Substitution by substitution: a nanobody against a colicin E3-like ribonuclease

The target was a colicin E3-like ribonuclease domain-containing protein from Carbonactinospora thermoautotrophica, possibly just one domain of it.

Target sequence: MVAFGQKGDQARPKRKPKKPQQERVWNCSPGESDVWQDLKPYKRGWKTDGRGNFYQWDYRHNDIEMWEKRGSRLYHVGSVDPENGDLYKGPKHKPMRLPW

Starting nanobody: QVQLVESGGGLVQPGGSLRLSCAASGITSDFYPMGWYRQAPGKQRELVARSISDDYTDYADSVKGRFTISRDNDKSTVYLQMNSLKPEDTAVYYCNILLRRNVLKPASESWGQGTQVTVSS

Folding the sequences together gives this model.
């Protein structure tokens, strides 16, 4: 299964340097996440909720990345708590073409 | 409970400009999509502009190039700059927020009470 975290998070030259933040890494696997298990399988390891949203497991943080399909692109919605389903982080990634 | 308060509407001549503001309260996060819809008499409410994230917006074709949505997350406020206004832009403009708190639950929306924009000679 492909981990999320491809290239593309280049800082813009005009932004101030970010202060270090503690990244949350969950102690949870896909098989242990009722949230992940309740989502419907789709293609190439993606899952869906049947409402136009698509999800991929993030093996770097062991959480769930939520994307919304709009036309021929996916727009990042944020990161989902794999234990309770809360959207706990906002969008961080640029839109991508459909990966299937 | 989430509340949205719009302001900045009014009467303006064709070709003029207005800036709408929508302040949100009762939210603890700044990453929910916020936007503007409008409804003219006898017509269905339609999307005008929506800020999906700081970097990504969605505009109705009829307002592209004339309207600009922006956000001030520190103030939980979204703005709509409306330039080159036309009589057909006359409507009540409503602020909207899409609350996606939990993926196991349906998303919910909250709406402002609306602000009237009238474009006439």
């Amino acid at each position: 299964m492909v981990a999320f975290g491809q290239k593309g998070d280049q800082a813009r030259p005009k932004r101030k340097p970010k202060k270090p933040q503690q990244e949350r890494v969950w102690n949870c696997s896909p098989g242990e996440s009722d949230v992940w298990q309740d989502l419907k399988p789709y293609k190439r390891g993606w899952k869906t909720d049947g409402r136009g949203n698509f999800y991929q497991w993030d093996y770097r943080h062991n959480d769930i990345e939520m994307w919304e399909k709009r036309g021929s692109r996916l727009y990042h919605v944020g990161s989902v708590d794999p234990e309770n389903g809360d959207l706990y982080k906002g969008p961080k990634h640029k839109p991508m073409r459909l990966p299937w | 409970q989430v509340q949205l308060v719009e302001s900045g509407g009014g009467l303006v001549q064709p070709g003029g400009s207005l800036r709408l503001s929508c302040a949100a309260s009762g939210i603890t996060s700044d990453f929910y999509p916020m936007g503007w819809y409008r409804q003219a008499p006898g017509k269905q409410r339609e999307l005008v502009a929506r800020s999906i994230s700081d970097d990504y917006t969605d505009y109705a074709d009829s307002v592209k190039g004339r309207f600009t949505i922006s956000r001030d997350n520190d103030k939980s406020t979204v703005y709509l700059q409306m330039n080159s206004l036309k009589p057909e832009d006359t409507a009540v403009y409503y602020c909207n927020i899409l609350l996606r708190r939990n993926v196991l639950k349906p998303a919910s929306e909250s709406w402002g009470q609306g602000t009237q924009v009238t474009v006439s000679s």

Every structure and binding effect described here was computed, not measured. Residues are numbered sequentially along each chain, without an antibody scheme, and belong to the nanobody unless marked as the target's.

The starting design touched the target with all three CDR loops. In CDR1, F31 lay along target residues L87 to G90. CDR2 sat against target R70, Y75 and the loop around P91. In CDR3, R100 formed a salt bridge with target E68, while R101, N102 and V103 hydrogen-bonded along the target's N84 to L87 loop. Each mutant was made from the best design so far, called the parent.

1. R50M+Y56E+N102Q. R50 had sat near the like-charged target R70, Y56 against target Y75, K94 and P95, and N102 along target N84 to D86. The predicted call: far worse. No reliable binding pose emerged. Losing the aromatic ring or disturbing the asparagine's hydrogen bonds may have hurt, but the three effects could not be separated.

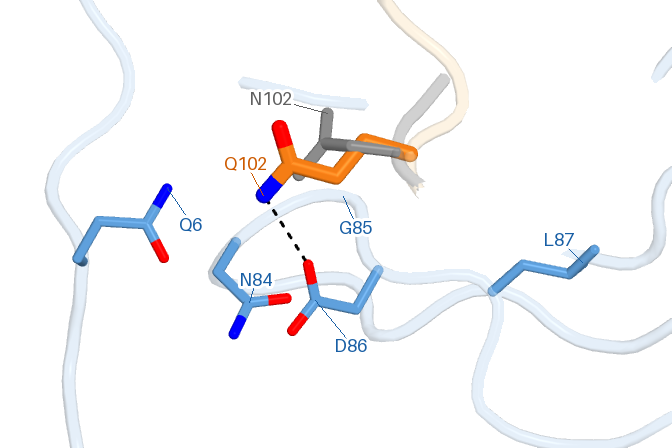
N102Q near target N84, G85 and D86, with the old side chain gray, the new one orange and target residues blue. Dashes in these pictures mark polar contacts in a single prediction; the text goes by what most predictions agree on, which may be fewer bonds.

2. S53G. The serine had rested on target P91. On this prediction, S53G would make binding weaker. Glycine kept no stable contact, so this parent probably benefited from the serine's small side chain or its less flexible backbone.

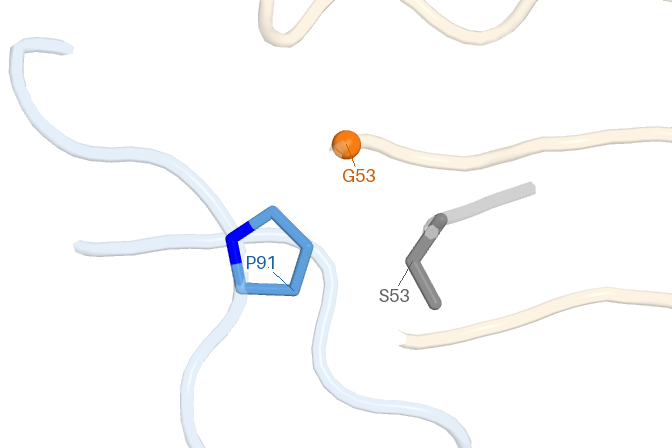
S53G beside target P91.

3. I52V+L99T. I52 had leaned on target R70, while L99 had no consistent partner. Predicted binding deteriorated sharply, leaving the nanobody's placement uncertain. Both substitutions removed hydrophobic bulk, and L99 may have supported CDR3 from within, though the contacts did not show a cause.

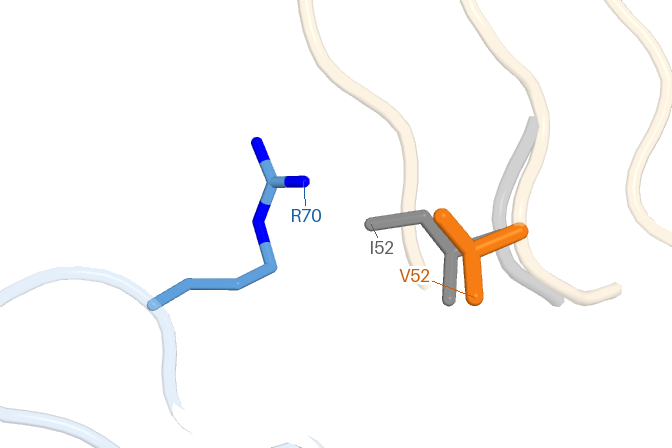
I52V beside target R70.

4. Y56H+V103K+L104Q. Y56 had touched target Y75, K94 and P95, V103 had nestled among target Y55, M66, V80 and G85, and L104 had grazed target N84. The computed call: far worse, with no convincing pose. A charged lysine in the valine's largely hydrophobic pocket was a plausible culprit, but was never tested alone.

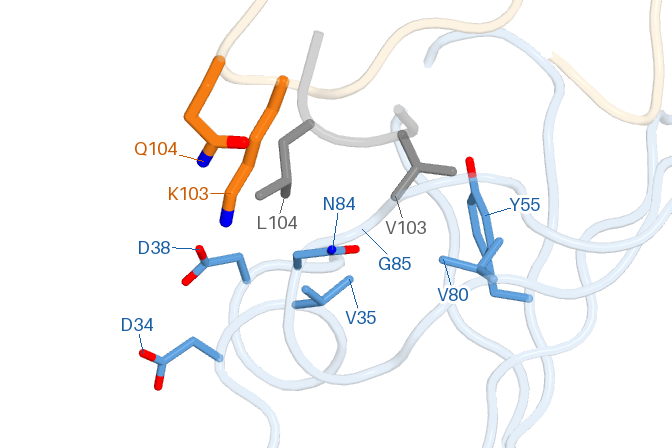
V103K+L104Q near target V35, Y55, V80 and N84.

5. I52Y+D55L+L104F. I52 had touched target R70, D55 had formed a salt bridge with target R12, and L104 had only brushed target N84. On this prediction, the trio would make binding stronger, and it became the parent. In a shifted pose, Y52 hydrogen-bonded to target R70, L55 lay against target K92, and F104 reached the target's helix at V35 and D38. Together, these contacts apparently outweighed the lost salt bridge.

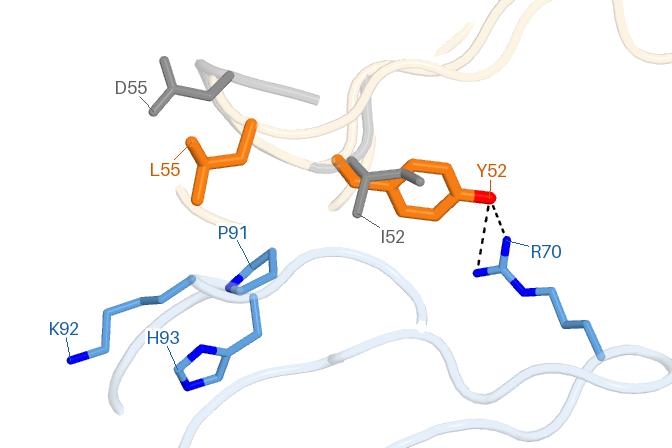
I52Y+D55L near target R70, P91, K92 and H93.

6. Y52T+F104L. Y52 had held target R70, and F104 had covered target V35 and D38. Predicted binding remained comparable, and the parent stayed. T52 touched target P91, and L104 made little contact. New contacts from L55 to target P91 and from Y56 to target H76 may have offset the losses.

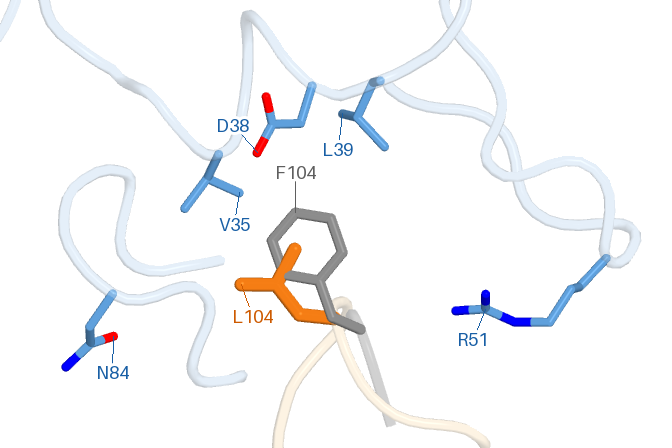
F104L near target V35, D38 and N84.

7. Y52E+Y56F+R100K. Y52 had bonded to target R70, Y56 had met target Y75 and P95, and R100 had engaged target E68 and V77. The predicted call: no real difference. E52 formed a salt bridge with target R70, F56 preserved the ring contacts, and K100 retained the bridge to target E68 while reaching target N53 and M66. Each replacement seemed able to cover its predecessor's role.

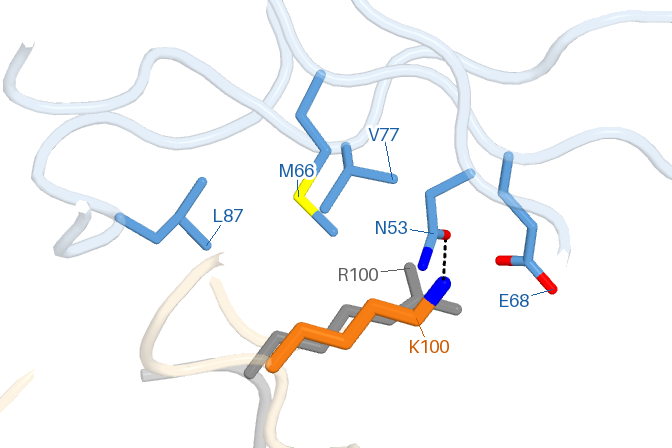
R100K among target N53, M66, E68 and V77.

8. Y52W+R100S+R101F. Y52 and R100 had paired with target R70 and E68 respectively, and R101 had shared a backbone hydrogen bond with target L87. On this prediction, the combination would make binding much weaker. No dependable pose was found. Serine was probably too short to fill the arginine's place, although either new ring could also have interfered.

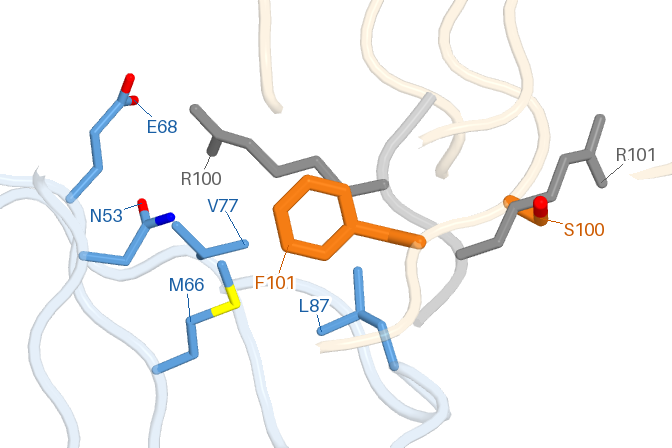
R100S+R101F near target M66, E68, V77 and L87.

9. F31Y. The phenylalanine had spanned target L87, Y88, K89 and G90. Modelled binding deteriorated. Tyrosine kept only target K89 and G90, suggesting that the added hydroxyl, through its bulk or polarity, stopped the ring from settling against the more hydrophobic pair.

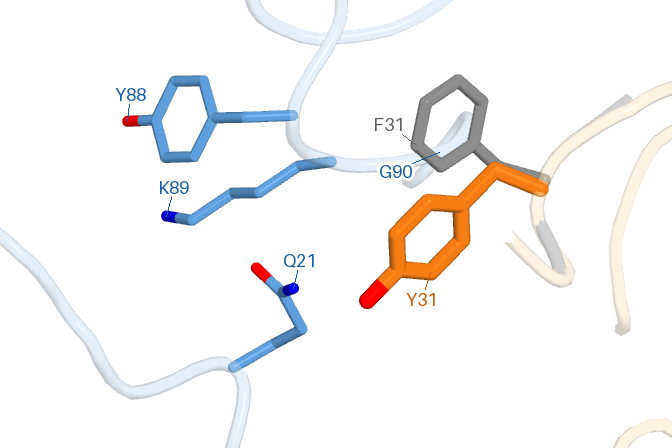
F31Y beside target Y88, K89 and G90.

10. Y52I. This reversion removed the tyrosine that hydrogen-bonded to target R70. The computed call: about the same. Isoleucine still lay against that arginine, so the hydrogen bond appeared dispensable. The parent kept Y52.

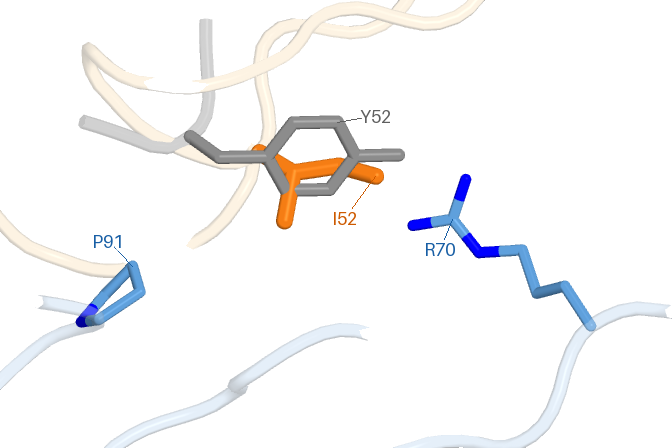
Y52I near target R70 and P91.

11. S53G+Y56F+V103W. S53 had touched target P91, Y56 target Y75 and P95, and V103 target Y55, V80 and G85. On this prediction, these substitutions would make binding far weaker. The nanobody could not be placed with confidence. Tryptophan may have overfilled the valine's pocket, though S53G had also been unfavorable alone in mutant 2.

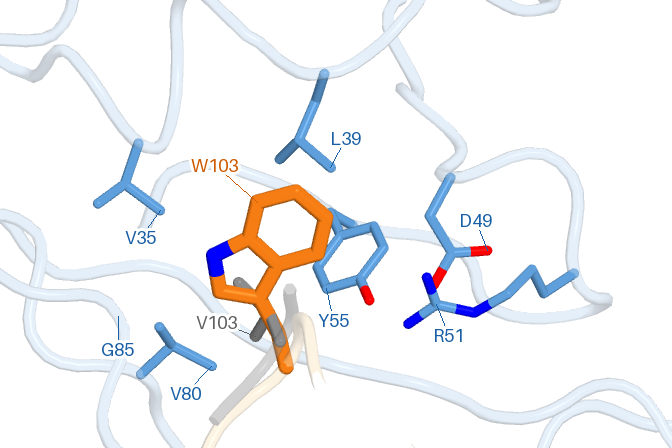
V103W among target L39, R51, Y55 and V80.

12. F104N. The ring had rested on target V35 and D38. Predicted binding remained comparable, even though asparagine found no lasting contact. The helix contact apparently contributed little in this parent, which retained F104.

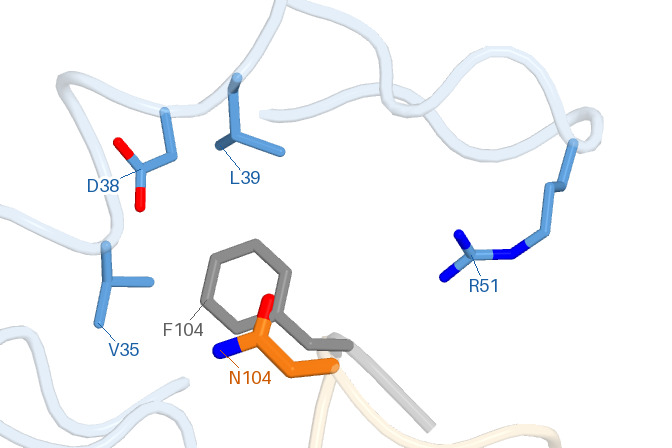
F104N near target V35, D38 and L39.

13. N102Q+V103L. N102 had hydrogen-bonded to target N84, G85 and D86, while V103 sat against target Y55 and V80. The predicted call: worse. The pose shifted, and although L103 reached target L39, Q102 lacked the bond to target G85's backbone. An extra carbon in each side chain may have been too much for this close-fitting stretch.

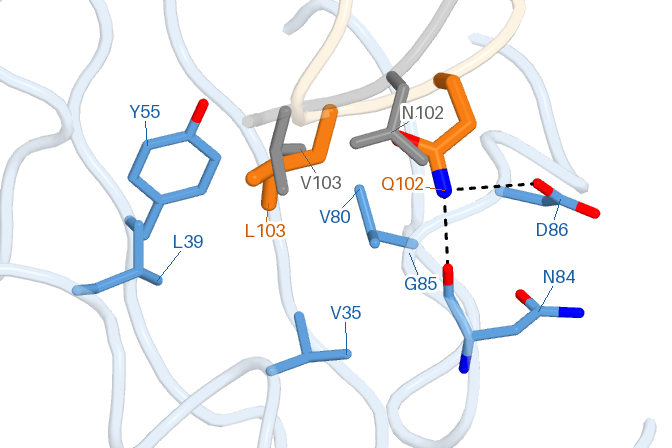
N102Q+V103L near target L39, Y55, V80, G85 and D86.

14. R100Y+K105E. R100 had bridged to target E68 and touched target V77, but lay near the positive target R70. K105 had skimmed target R51. On this prediction, the pair would make binding stronger, and it became the parent. Y100 lay against target M66 and V77 and hydrogen-bonded to target E68, which also gained a salt bridge from R50. E105 bonded through its backbone to target R51, and P106 settled against that same arginine. Removing positive charges near two target arginines probably helped, though neither substitution was isolated.

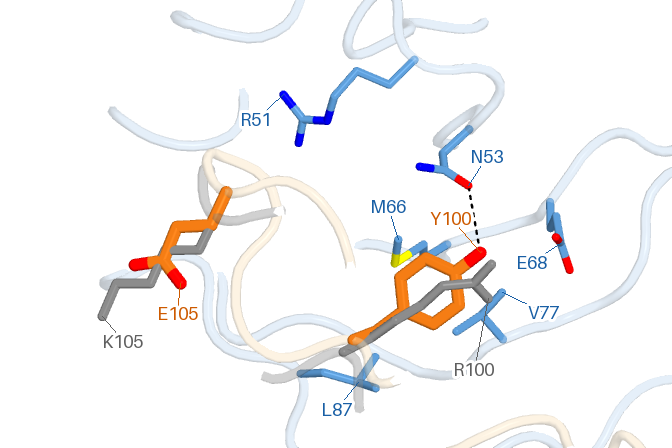
R100Y+K105E near target R51, M66, E68 and V77.

15. F104L. The phenylalanine had remained on target V35 and D38. Computed binding deteriorated. Leucine made only glancing contact with target D38 and R51, and N102 lost its bond to target G85. Since mutants 6 and 12 had tolerated losing the ring, its value seemed to depend on the surrounding sequence.

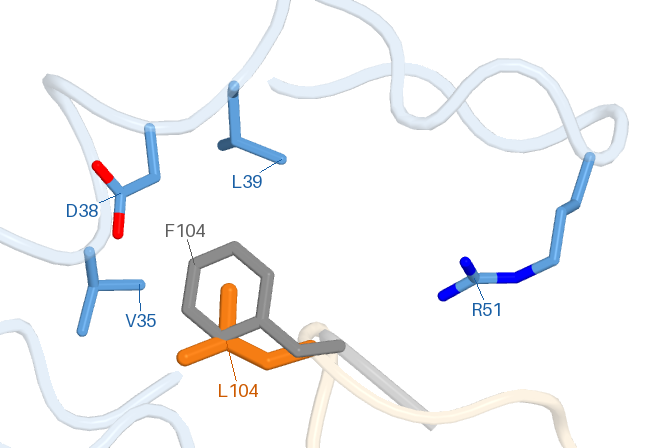
F104L near target V35, D38 and R51.

16. S53G. In this parent too, the serine had rested on target P91. The predicted call: far better, making this the new parent. Glycine scarcely touched the proline, but the pose shifted and L55 gained target P91 and H93. Glycine may have let CDR2 settle in a way that suited L55, which had still been aspartate in mutant 2.

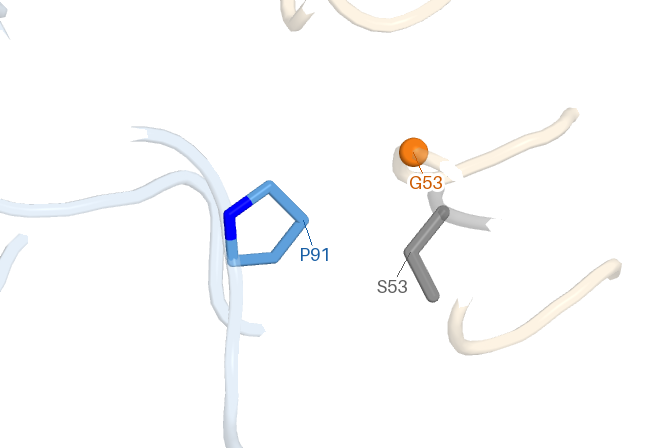
S53G beside target P91.

The best design was mutant 16, carrying I52Y+S53G+D55L+R100Y+L104F+K105E. It was predicted to bind far better than the start, with a confidently modelled interface.

Final sequence: QVQLVESGGGLVQPGGSLRLSCAASGITSDFYPMGWYRQAPGKQRELVARSYGDLYTDYADSVKGRFTISRDNDKSTVYLQMNSLKPEDTAVYYCNILLYRNVFEPASESWGQGTQVTVSS

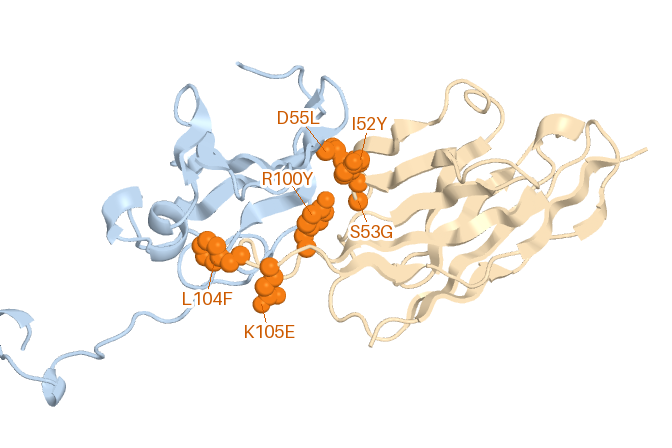
The final complex, with the target pale blue, the nanobody pale orange and side chains that differ from the start as orange spheres.

For this target, the predictions favored a CDR3 that followed the target's N84 to L87 loop, using backbone bonds from positions 101 and 103 and a short asparagine at 102. Compact, hydrophobic V103 suited the pocket of target L39, Y55 and V80. Every mutant with a larger or charged residue there fared worse, though always alongside other substitutions. Tyrosine at 100 with glutamate at 105 was preferred to two positive residues, and in that setting phenylalanine beat leucine at 104.

Elsewhere, the predictions favored phenylalanine over tyrosine at 31 and accepted either ring at 56, against target Y75 and P95. Position 52 tolerated varied side chains. Leucine at 55 with glycine at 53 suited the target's P91 to H93 loop, but the same glycine was unfavorable in the starting design, so the predictions argue against using it without the substitutions that accompanied it.